Side-chain substitutions in a minibinder against a Streptomyces NUDIX hydrolase

The target is a NUDIX hydrolase from Streptomyces.

Target sequence: MELAALPPTAVVDLALVSRSPAQVLLRDHASFWQPPQVRVNAGQSCRSAVRDAARRWWQLTDPRIGDSVGVPWAPTSTRPERGRVERRLLLVLLPPGAPRPYAGPLTARASWWPVTRLLAGDVVTRPAELGVFIDGYLQGWLPDGQHALDW

Starting binder: RRLDVARPVVDGDRLRLLDADGRVLAERRIDIGERPFRRTSSPDRIVVERVPLRPYPNFAIVLVRFTNLDADPPRSFYKLVRLRL

A model of the two together, with the target as the first chain:
């Protein structure tokens, strides 16, 4: 069908987080690791897209989704990059006691990473602040709302 | 630890972490970037949230709140700023 103007592209990085110990599921992109990405359909909220993906990929029904949201941060010197990507990061928390799912049909290049290793700088991630974002959320000091992160 | 008494200060486009004597423990340029932060990152619109009492081995972290006055209603965004120690 036609596209008279570029529609906004919405993508949500779905960071699946286990607790005790804190770990996050990341995909290998060769030079960095990044949460699995979910495309948001027209008329769909980011939260709905993430719930649908979690159900489809990992058979998780009604997982808890955090109220702290990662949003893009762009350098001053960068020209406006088409303005075409609305990117978000949402945390999806596994239920207490739930086993960590395999990557399933999503990708063979996914691995679970301890958040402590992200904090130590052992892993290059996108967004760059992923470890601190997750840790701050789990520890309870990260406010609800939008947080600028560097992808 | 120094971070327990450290005082964050914004000076222009720099975030500084000061000790009790006013010495700079760490600093970093806050890249104010383009949208949405370019318009809300003026010095009189930056509120520095206290760094949580949680040790990180290689850095201090400061949570900065920026208010976007171009939005209706105005909206705030946060930035986690890492300062190398």
């Amino acid at each position: 069908m036609e596209l008279a103007a570029l529609p906004p592209t919405a993508v949500v990085d779905l960071a699946l987080v286990s607790r005790s110990p804190a770990q996050v599921l990341l995909r290998d992109h060769a030079s960095f690791w990044q949460p699995p990405q979910v495309r948001v359909n027209a008329g769909q909220s980011c939260r709905s897209a993430v719930r649908d993906a979690a159900r489809r990929w990992w058979q998780l029904t009604d997982p808890r989704i955090g109220d702290s949201v990662g949003v893009p941060w762009a350098p001053t010197s960068t020209r406006p990059e088409r303005g075409r990507v609305e990117r978000r990061l949402l945390l999806v928390l596994l239920p207490p006691g739930a086993p960590r799912p395999y990557a399933g049909p999503l990708t063979a290049r996914a691995s679970w990473w301890p958040v402590t290793r992200l904090l130590a700088g052992d892993v290059v991630t996108r967004p760059a602040e992923l470890g601190v974002f997750i840790d701050g959320y789990l520890q309870g000091w990260l406010p609800d709302g939008q947080h600028a992160l560097d992808w | 630890r120094r971070l327990d008494v450290a005082r964050p200060v914004v000076d222009g486009d720099r975030l500084r972490l000061l000790d009790a004597d006013g010495r700079v423990l760490a600093e970093r340029r806050i890249d104010i970037g383009e949208r949405p932060f370019r318009r809300t990152s003026s010095p009189d619109r930056i509120v520095v949230e206290r760094v949580p009492l949680r040790p990180y081995p290689n850095f201090a972290i400061v949570l900065v709140r920026f208010t976007n006055l171009d939005a209706d209603p105005p909206r705030s965004f946060y930035k986690l700023v890492r300062l190398r120690l």

All structures and effects on binding described here are computed by a prediction model, and none has been measured in a laboratory.

1. What happens when P36L puts leucine in place of a binder loop proline that has no steady contact with the target? The calculation favors it, and this design becomes the template, the running best on which substitutions are made and judged. L36 only grazes target Q146, but binder R35 gains a salt bridge to target E86, while also nearing the like charge of target R88. Removing the rigid proline may let the loop settle differently.

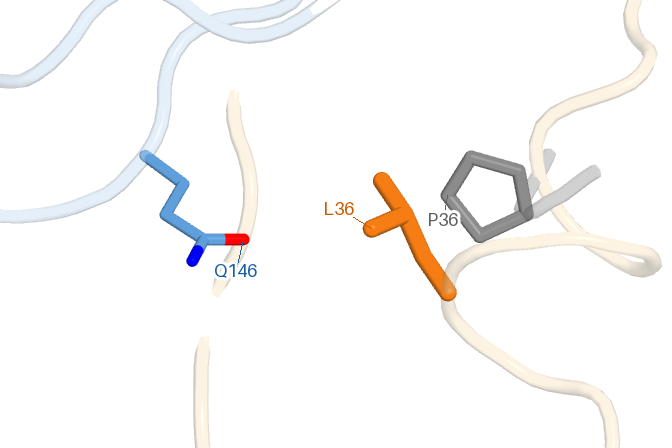
P36L beside target Q146, with the old side chain in gray, the new one in orange and the target in blue. Only one of the repeated predictions is pictured each time, with dashes for its possible hydrogen bonds; the text goes by what most predictions agree on, which may be fewer bonds.

2. Does L36V, which shortens the side chain grazing target Q146, make a difference? The calculation rates the two about equally, so the template keeps leucine. V36 has no steady target contact, and the bridge from binder R35 to target E86 disappears. Neither contact seems essential here, which suggests that the earlier gain comes mostly from giving up proline.

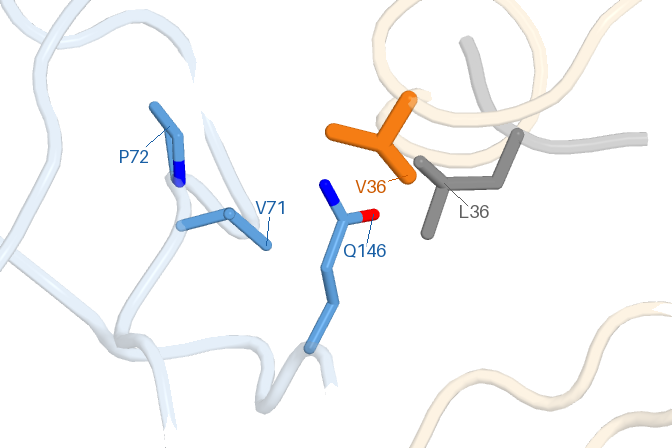
L36V with target V71, P72 and Q146.

3. Binder Y78, on a strand, rests against target P143 and H147 while its backbone hydrogen-bonds to those of target Q146 and A148. How does Y78S fare? It is disfavored. Serine keeps the backbone bonds and the contact with target H147 but no longer reaches target P143, and binder R35 loses its salt bridge. The aromatic ring probably adds packing that strand pairing alone cannot supply.

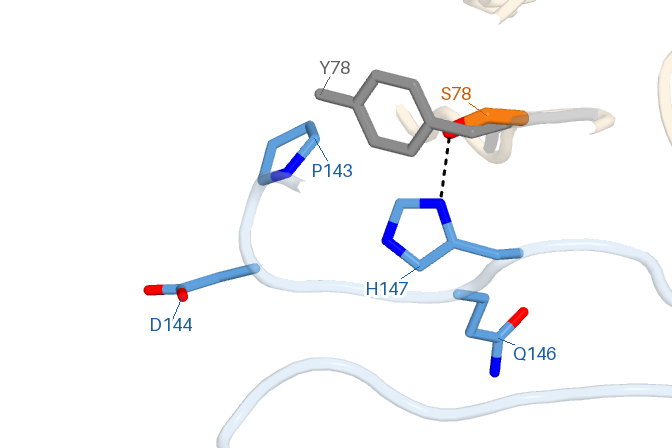
Y78S with target P143, D144, Q146 and H147.

4. What of R82M, farther along the same strand, where arginine just brushes target L119? The calculation disfavors this design. M82 lies against target E129, and binder R28 gains a salt bridge to target D150, so the new contacts do not readily explain the result. One possibility is that a positive charge suits this acidic neighborhood better than neutral methionine.

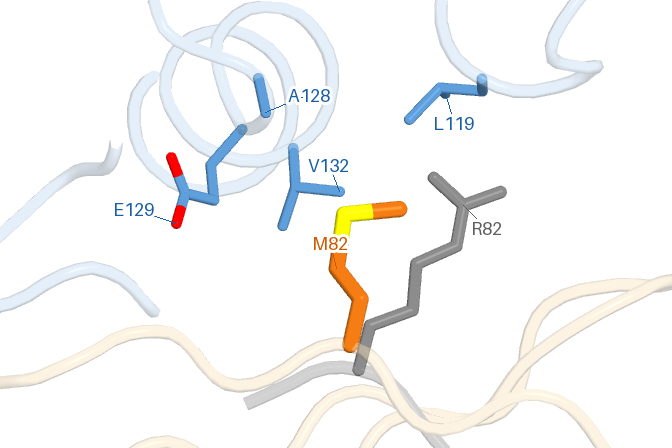
R82M with target L119, A128, E129 and V132.

5. Binder Y56 contacts target L119 and hydrogen-bonds to target D135, binder F77 leans on target Q146, and binder Y78 covers target P143 and H147. What does Y56F/F77M/Y78A do to this arrangement? The design is strongly disfavored, and the model cannot place the binder reliably. Losing a hydroxyl and two aromatic rings together may remove too much of the interface, but no single substitution can be blamed.

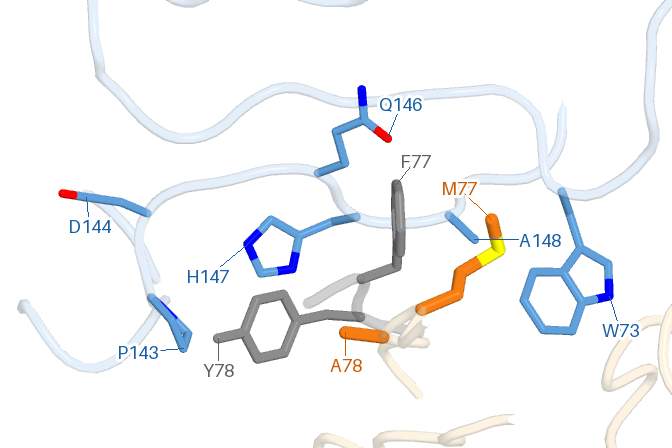
Y78A and F77M with target W73, P143, Q146, H147 and A148.

6. How does L36Y/Y56E/Y78N compare, enlarging the loop residue near target Q146 while replacing the tyrosines at target D135 and P143? The calculation strongly disfavors it, and no dependable binding arrangement emerges. Glutamate could be repelled by target D135, and asparagine offers little surface for packing against proline, though these remain inferences about substitutions made together.

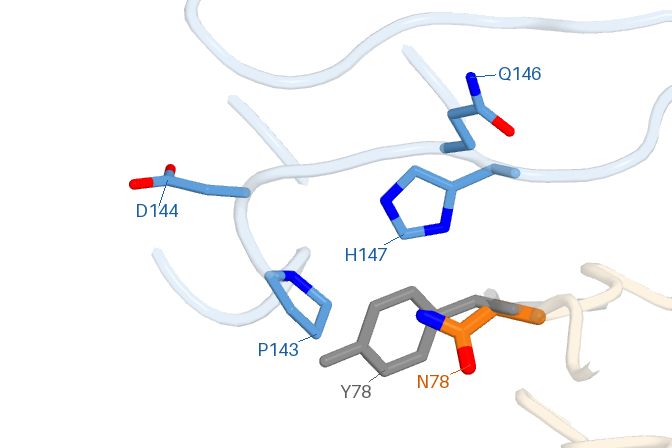
Y78N with target P143, D144, Q146 and H147.

7. Binder Y56 sits against target L119 and hydrogen-bonds to the acidic target D135. What comes of a positive charge there, with Y56R? The design is disfavored. Arginine barely reaches either partner and forms no salt bridge. The binder shifts, its F59 leaving target V132 and its R35 leaving target E86. Tyrosine's combination of a flat packing surface and a hydroxyl seems to matter more than an opposite charge.

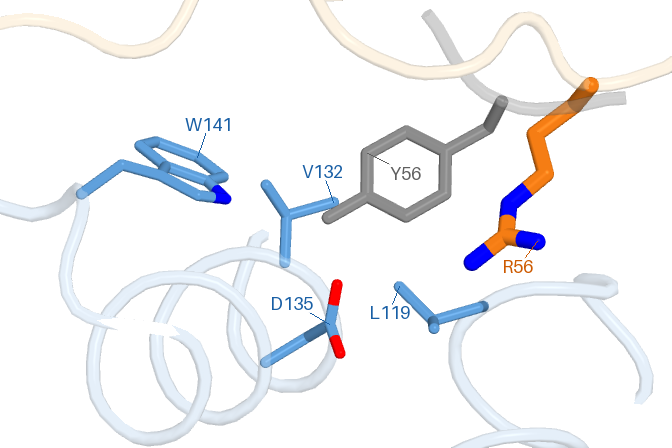
Y56R with target L119, V132, D135 and W141.

8. Binder K79, on the pairing strand, lies against target W73 and A148, forms salt bridges with target E129 and D150, and hydrogen-bonds to the backbone of target A148. Is K79R, which preserves the charge, an even exchange? The calculation disfavors it. Arginine retains only the packing with target W73, and binder R35 also loses its bridge. The broad guanidinium group may be harder to accommodate than lysine's compact amine without disturbing the surroundings.

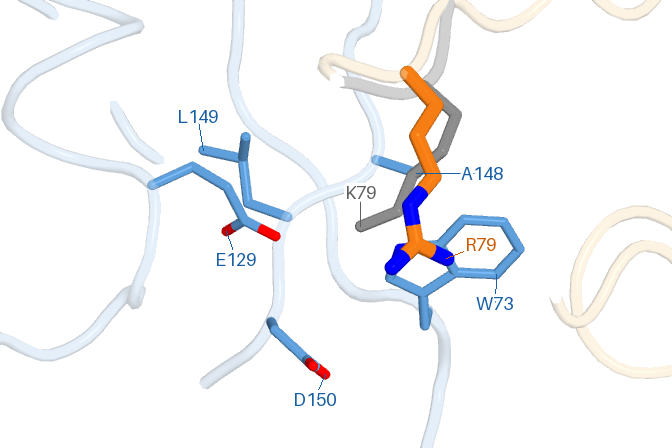
K79R with target W73, E129, A148 and D150.

9. Among the binder's strand residues, P55 has no steady target contact, L63 meets target P143, and L80 nestles against target E129, V132, F133 and W141. What follows from P55V/L63V/L80M? This design is favored and becomes the template. V55 stays out of contact, V63 skims target W141, and M80 trades target W141 for L142 while keeping its other partners. Binder R35 loses its bridge but also moves away from target R88. Flexible methionine may suit this largely hydrophobic patch, and valine generally suits strands better than proline, but the contributions cannot be separated.

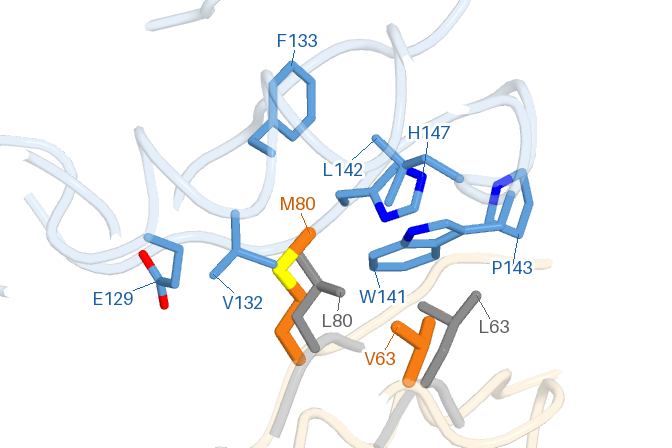
L80M and L63V with target E129, V132, F133, W141, L142 and P143.

10. In the binder's loop, I32 touches target W73 and A148, while E34 has no steady partner. What if both change along with the lysine that bridges target E129 and D150, in I32V/E34L/K79R? The combination is disfavored. V32 and R79 each keep only target W73, and L34 finds no lasting contact. The arginine could account for the decline, given design 8, but the loop substitutions are not tested separately.

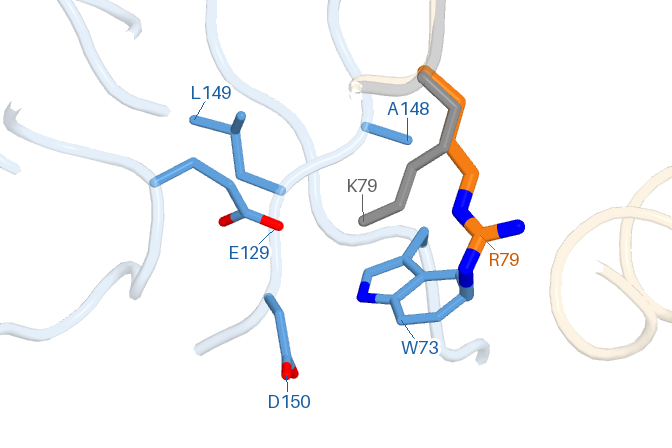
The K79R part of I32V/E34L/K79R, with target W73, E129, A148 and D150.

11. How does K79R alone behave on this template, where lysine still reaches target W73, E129, A148 and D150? Again the calculation disfavors it. This time arginine preserves the packing, the hydrogen bond to the target backbone and the bridge to target E129, missing only target D150. Matching the charge is apparently not enough, and side-chain shape probably counts too.

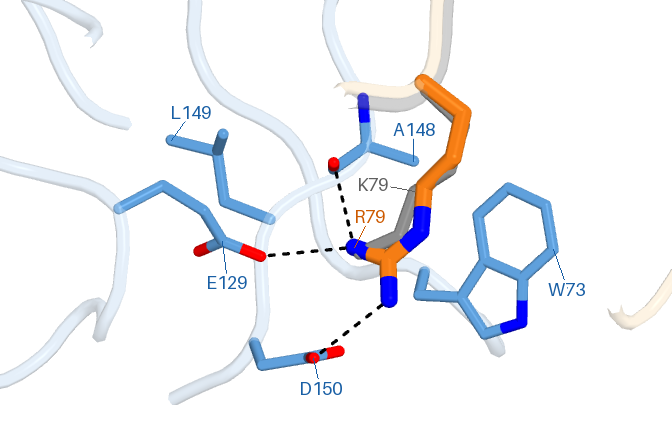
K79R among target W73, E129, A148, L149 and D150.

12. Does it matter if R50Y replaces a strand arginine that has no steady target contact? The calculation shows no clear preference, and the template stands. Y50 likewise stays clear of the target, which probably explains the indifference. Binder K79 loses its hydrogen bond to target A148 and binder M80 its contact with target F133, without evident cost.

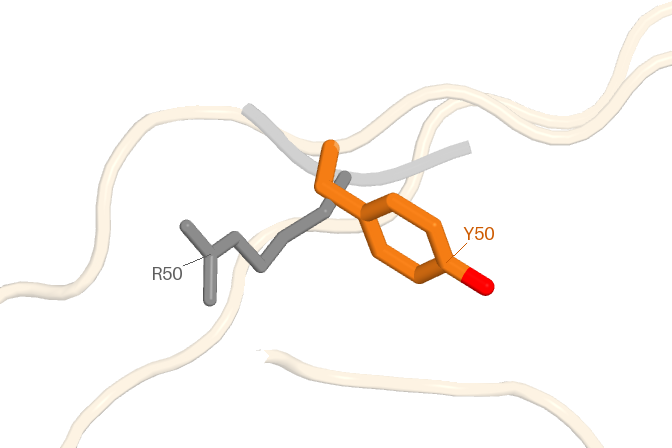
R50Y, with no target residue close enough to be drawn.

13. Binder F77 lays its ring against target Q146. What happens when F77N presents that glutamine with another amide? The design is strongly disfavored. N77 hardly touches it, and the binder moves. Although binder L36 and V63 now lean on target W73 and W141 respectively, binder K79 loses its hydrogen bond to target A148 and its bridge to target D150. The phenyl ring likely helps hold the pairing strand in position.

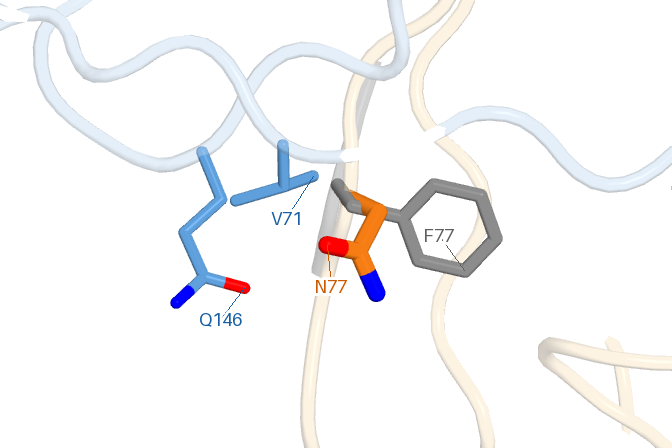
F77N with target V71 and Q146.

14. What is the effect of G33P, which stiffens the binder loop at a glycine lacking any steady target contact? The calculation disfavors it. P33 reaches target W73, but the binder shifts, its I32 leaves that tryptophan, and its K79 loses the bonds to target A148 and D150. The loop may need a backbone shape that glycine allows and proline does not.

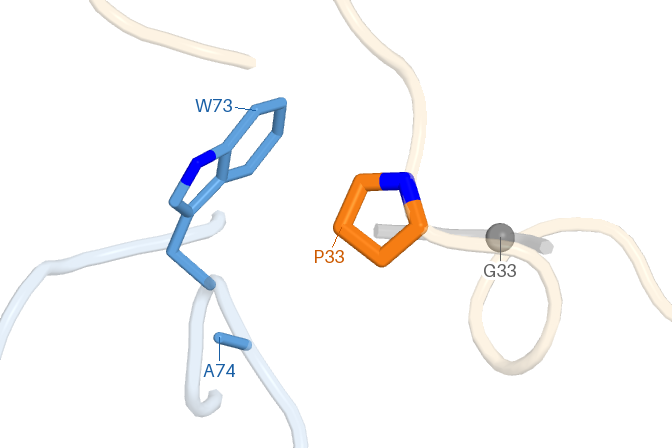
G33P with target W73 and A74.

15. Next door, binder I32 rests on target W73 and A148. How does the larger, aromatic side chain of I32Y fare? It is favored, and this design is carried forward as the template. Y32 itself has no steady target contact. Instead, binder R35 packs against target E86 and restores that salt bridge, while binder L36 reaches target V71. The benefit therefore looks indirect, perhaps arising from a rearranged loop.

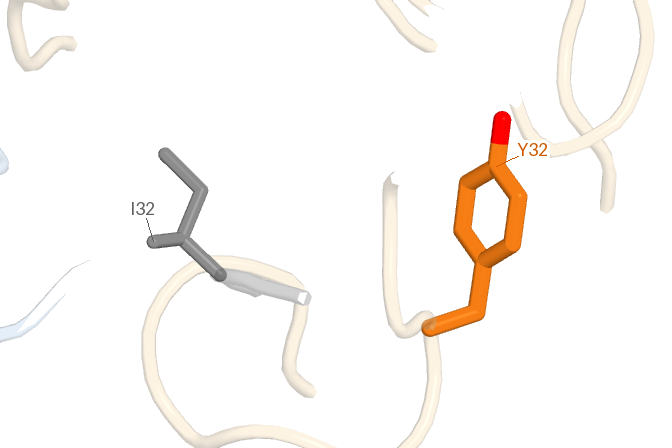
I32Y, with the old binder laid onto the new pose and no target residue near enough to be drawn.

16. Binder R54 now lies against target W141, with binder F77 on target Q146 and binder K79 bridging target E129 and D150. What does R54G/F77K/K79R bring? The calculation disfavors this design. G54 and K77 only graze the former partners, and R79 keeps target W73 and E129 but loses target A148 and D150. The binder shifts, bringing its P52 and Y56 onto target W141 and its R35 onto target W73, from which its R29 and I30 withdraw. The new contacts seemingly fail to offset the losses, though the cost cannot be assigned to one substitution.

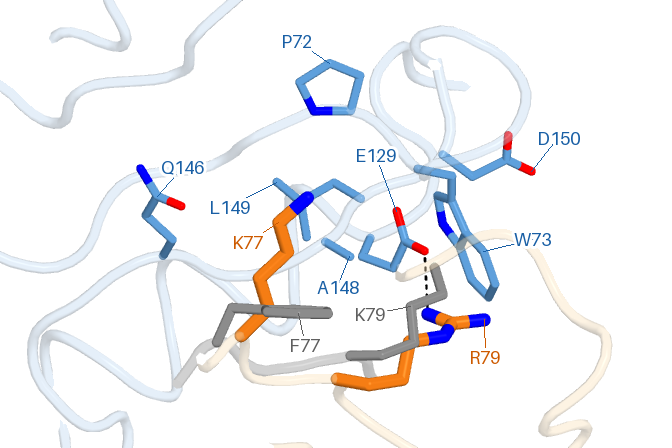
K79R and F77K with target W73, E129, Q146, A148 and D150.

17. With Y32 in the binder, how is K79R alone received at lysine's site among target W73, E129, A148 and D150? It is strongly disfavored. Yet arginine reproduces all of lysine's contacts, and binder M80 even adds target L149, so the local contacts do not explain the outcome. Elsewhere, binder I30 and F37 lose target W73, and binder L36 loses target V71. Making room for arginine may come at the loop's expense.

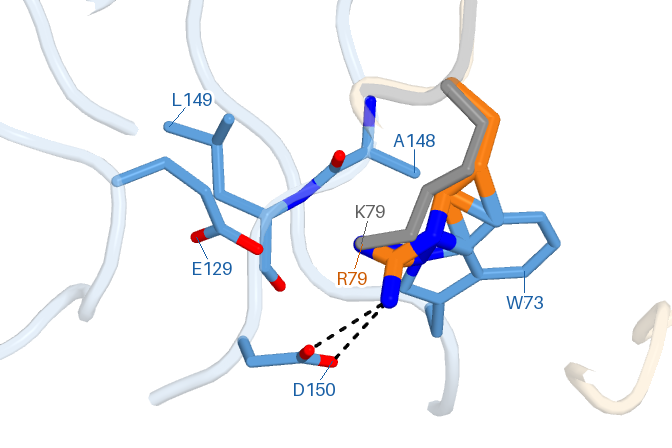
K79R beside target W73, E129, A148, L149 and D150.

18. Binder G33 still has no steady target contact, but it now follows a tyrosine. What does G33P do in this setting? The calculation strongly disfavors it. Proline finds no lasting partner, and as the binder shifts, its R29 and I30 lose their hold on target W73 and its R35 no longer packs against target E86. As in design 14, restricting this backbone seems to displace neighboring residues.

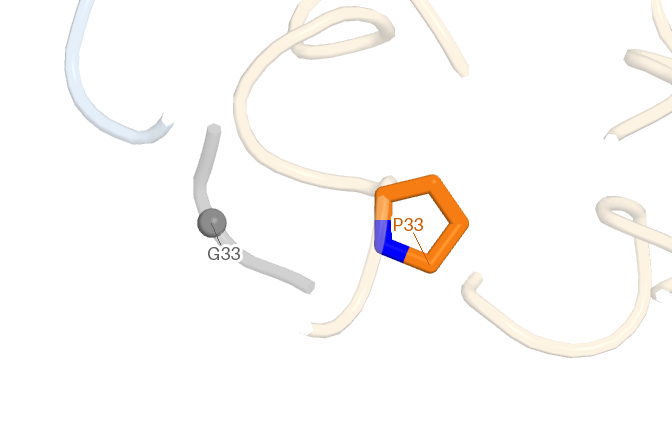
G33P, with the old binder laid onto the new pose and no target residue near enough to be drawn.

19. Binder R35 forms a salt bridge with target E86, binder L36 covers target V71 and W73, and binder R54 meets target W141. Where does R35Q/L36N/R54P lead? The design is strongly disfavored. Q35 only skims target V71, P72 and Q146, and N36 barely meets target Q146, although P54 keeps target W141. Binder F77 gains target W73, while binder K79 loses its hydrogen bond to target A148. Loss of the loop's charge and hydrophobic packing is a plausible cause, but a proline in a strand could also contribute.

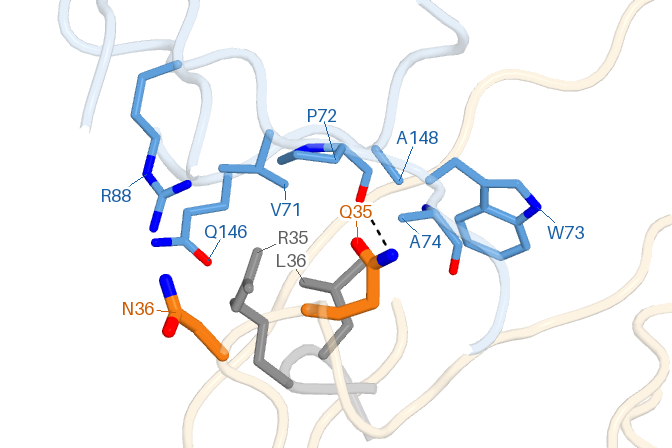
R35Q and L36N with target V71, P72, W73, R88 and Q146.

The best overall is design 15, which carries I32Y/P36L/P55V/L63V/L80M. The calculation strongly favors it over the starting binder and predicts its interface with confidence.

Final binder: RRLDVARPVVDGDRLRLLDADGRVLAERRIDYGERLFRRTSSPDRIVVERVPLRVYPNFAIVVVRFTNLDADPPRSFYKMVRLRL

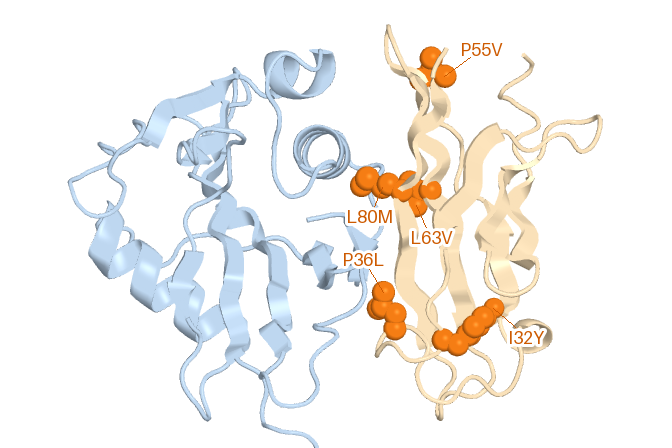
The whole final complex, with the target in pale blue, the binder in pale orange and the side chains that differ from the start as orange spheres.

What, then, does this target want from a binder? The predictions favor a strand that pairs, through binder position 78, with the backbone of target Q146 and A148. They prefer aromatic side chains along it, with binder F77 against target Q146 and binder Y78 against target P143 and H147. At binder position 79 they favor lysine, which lies along target W73 and bridges target E129 and D150.

Beside the strand, the favored design covers target V132 with hydrophobic side chains, namely binder F59, I61 and M80. The methionine also reaches target F133 and L142, though it is tested only together with binder V55 and V63. Binder Y56 supplies both a ring for target L119 and a hydrogen bond to target D135, and binder R54 rests on target W141.

Around target W73, the predictions favor a loop with nonpolar side chains at binder I30, L36 and F37, and with binder R35 facing target E86. They prefer tyrosine at binder position 32 and glycine at 33, probably for their effect on the loop's shape.

The predictions argue against arginine at binder positions 56 and 79, small polar residues at 77 and 78, methionine at 82, and proline at 33 or 36. A substitution that keeps or adds a contact can still be disfavored, so each is best judged by what happens across the whole modelled interface.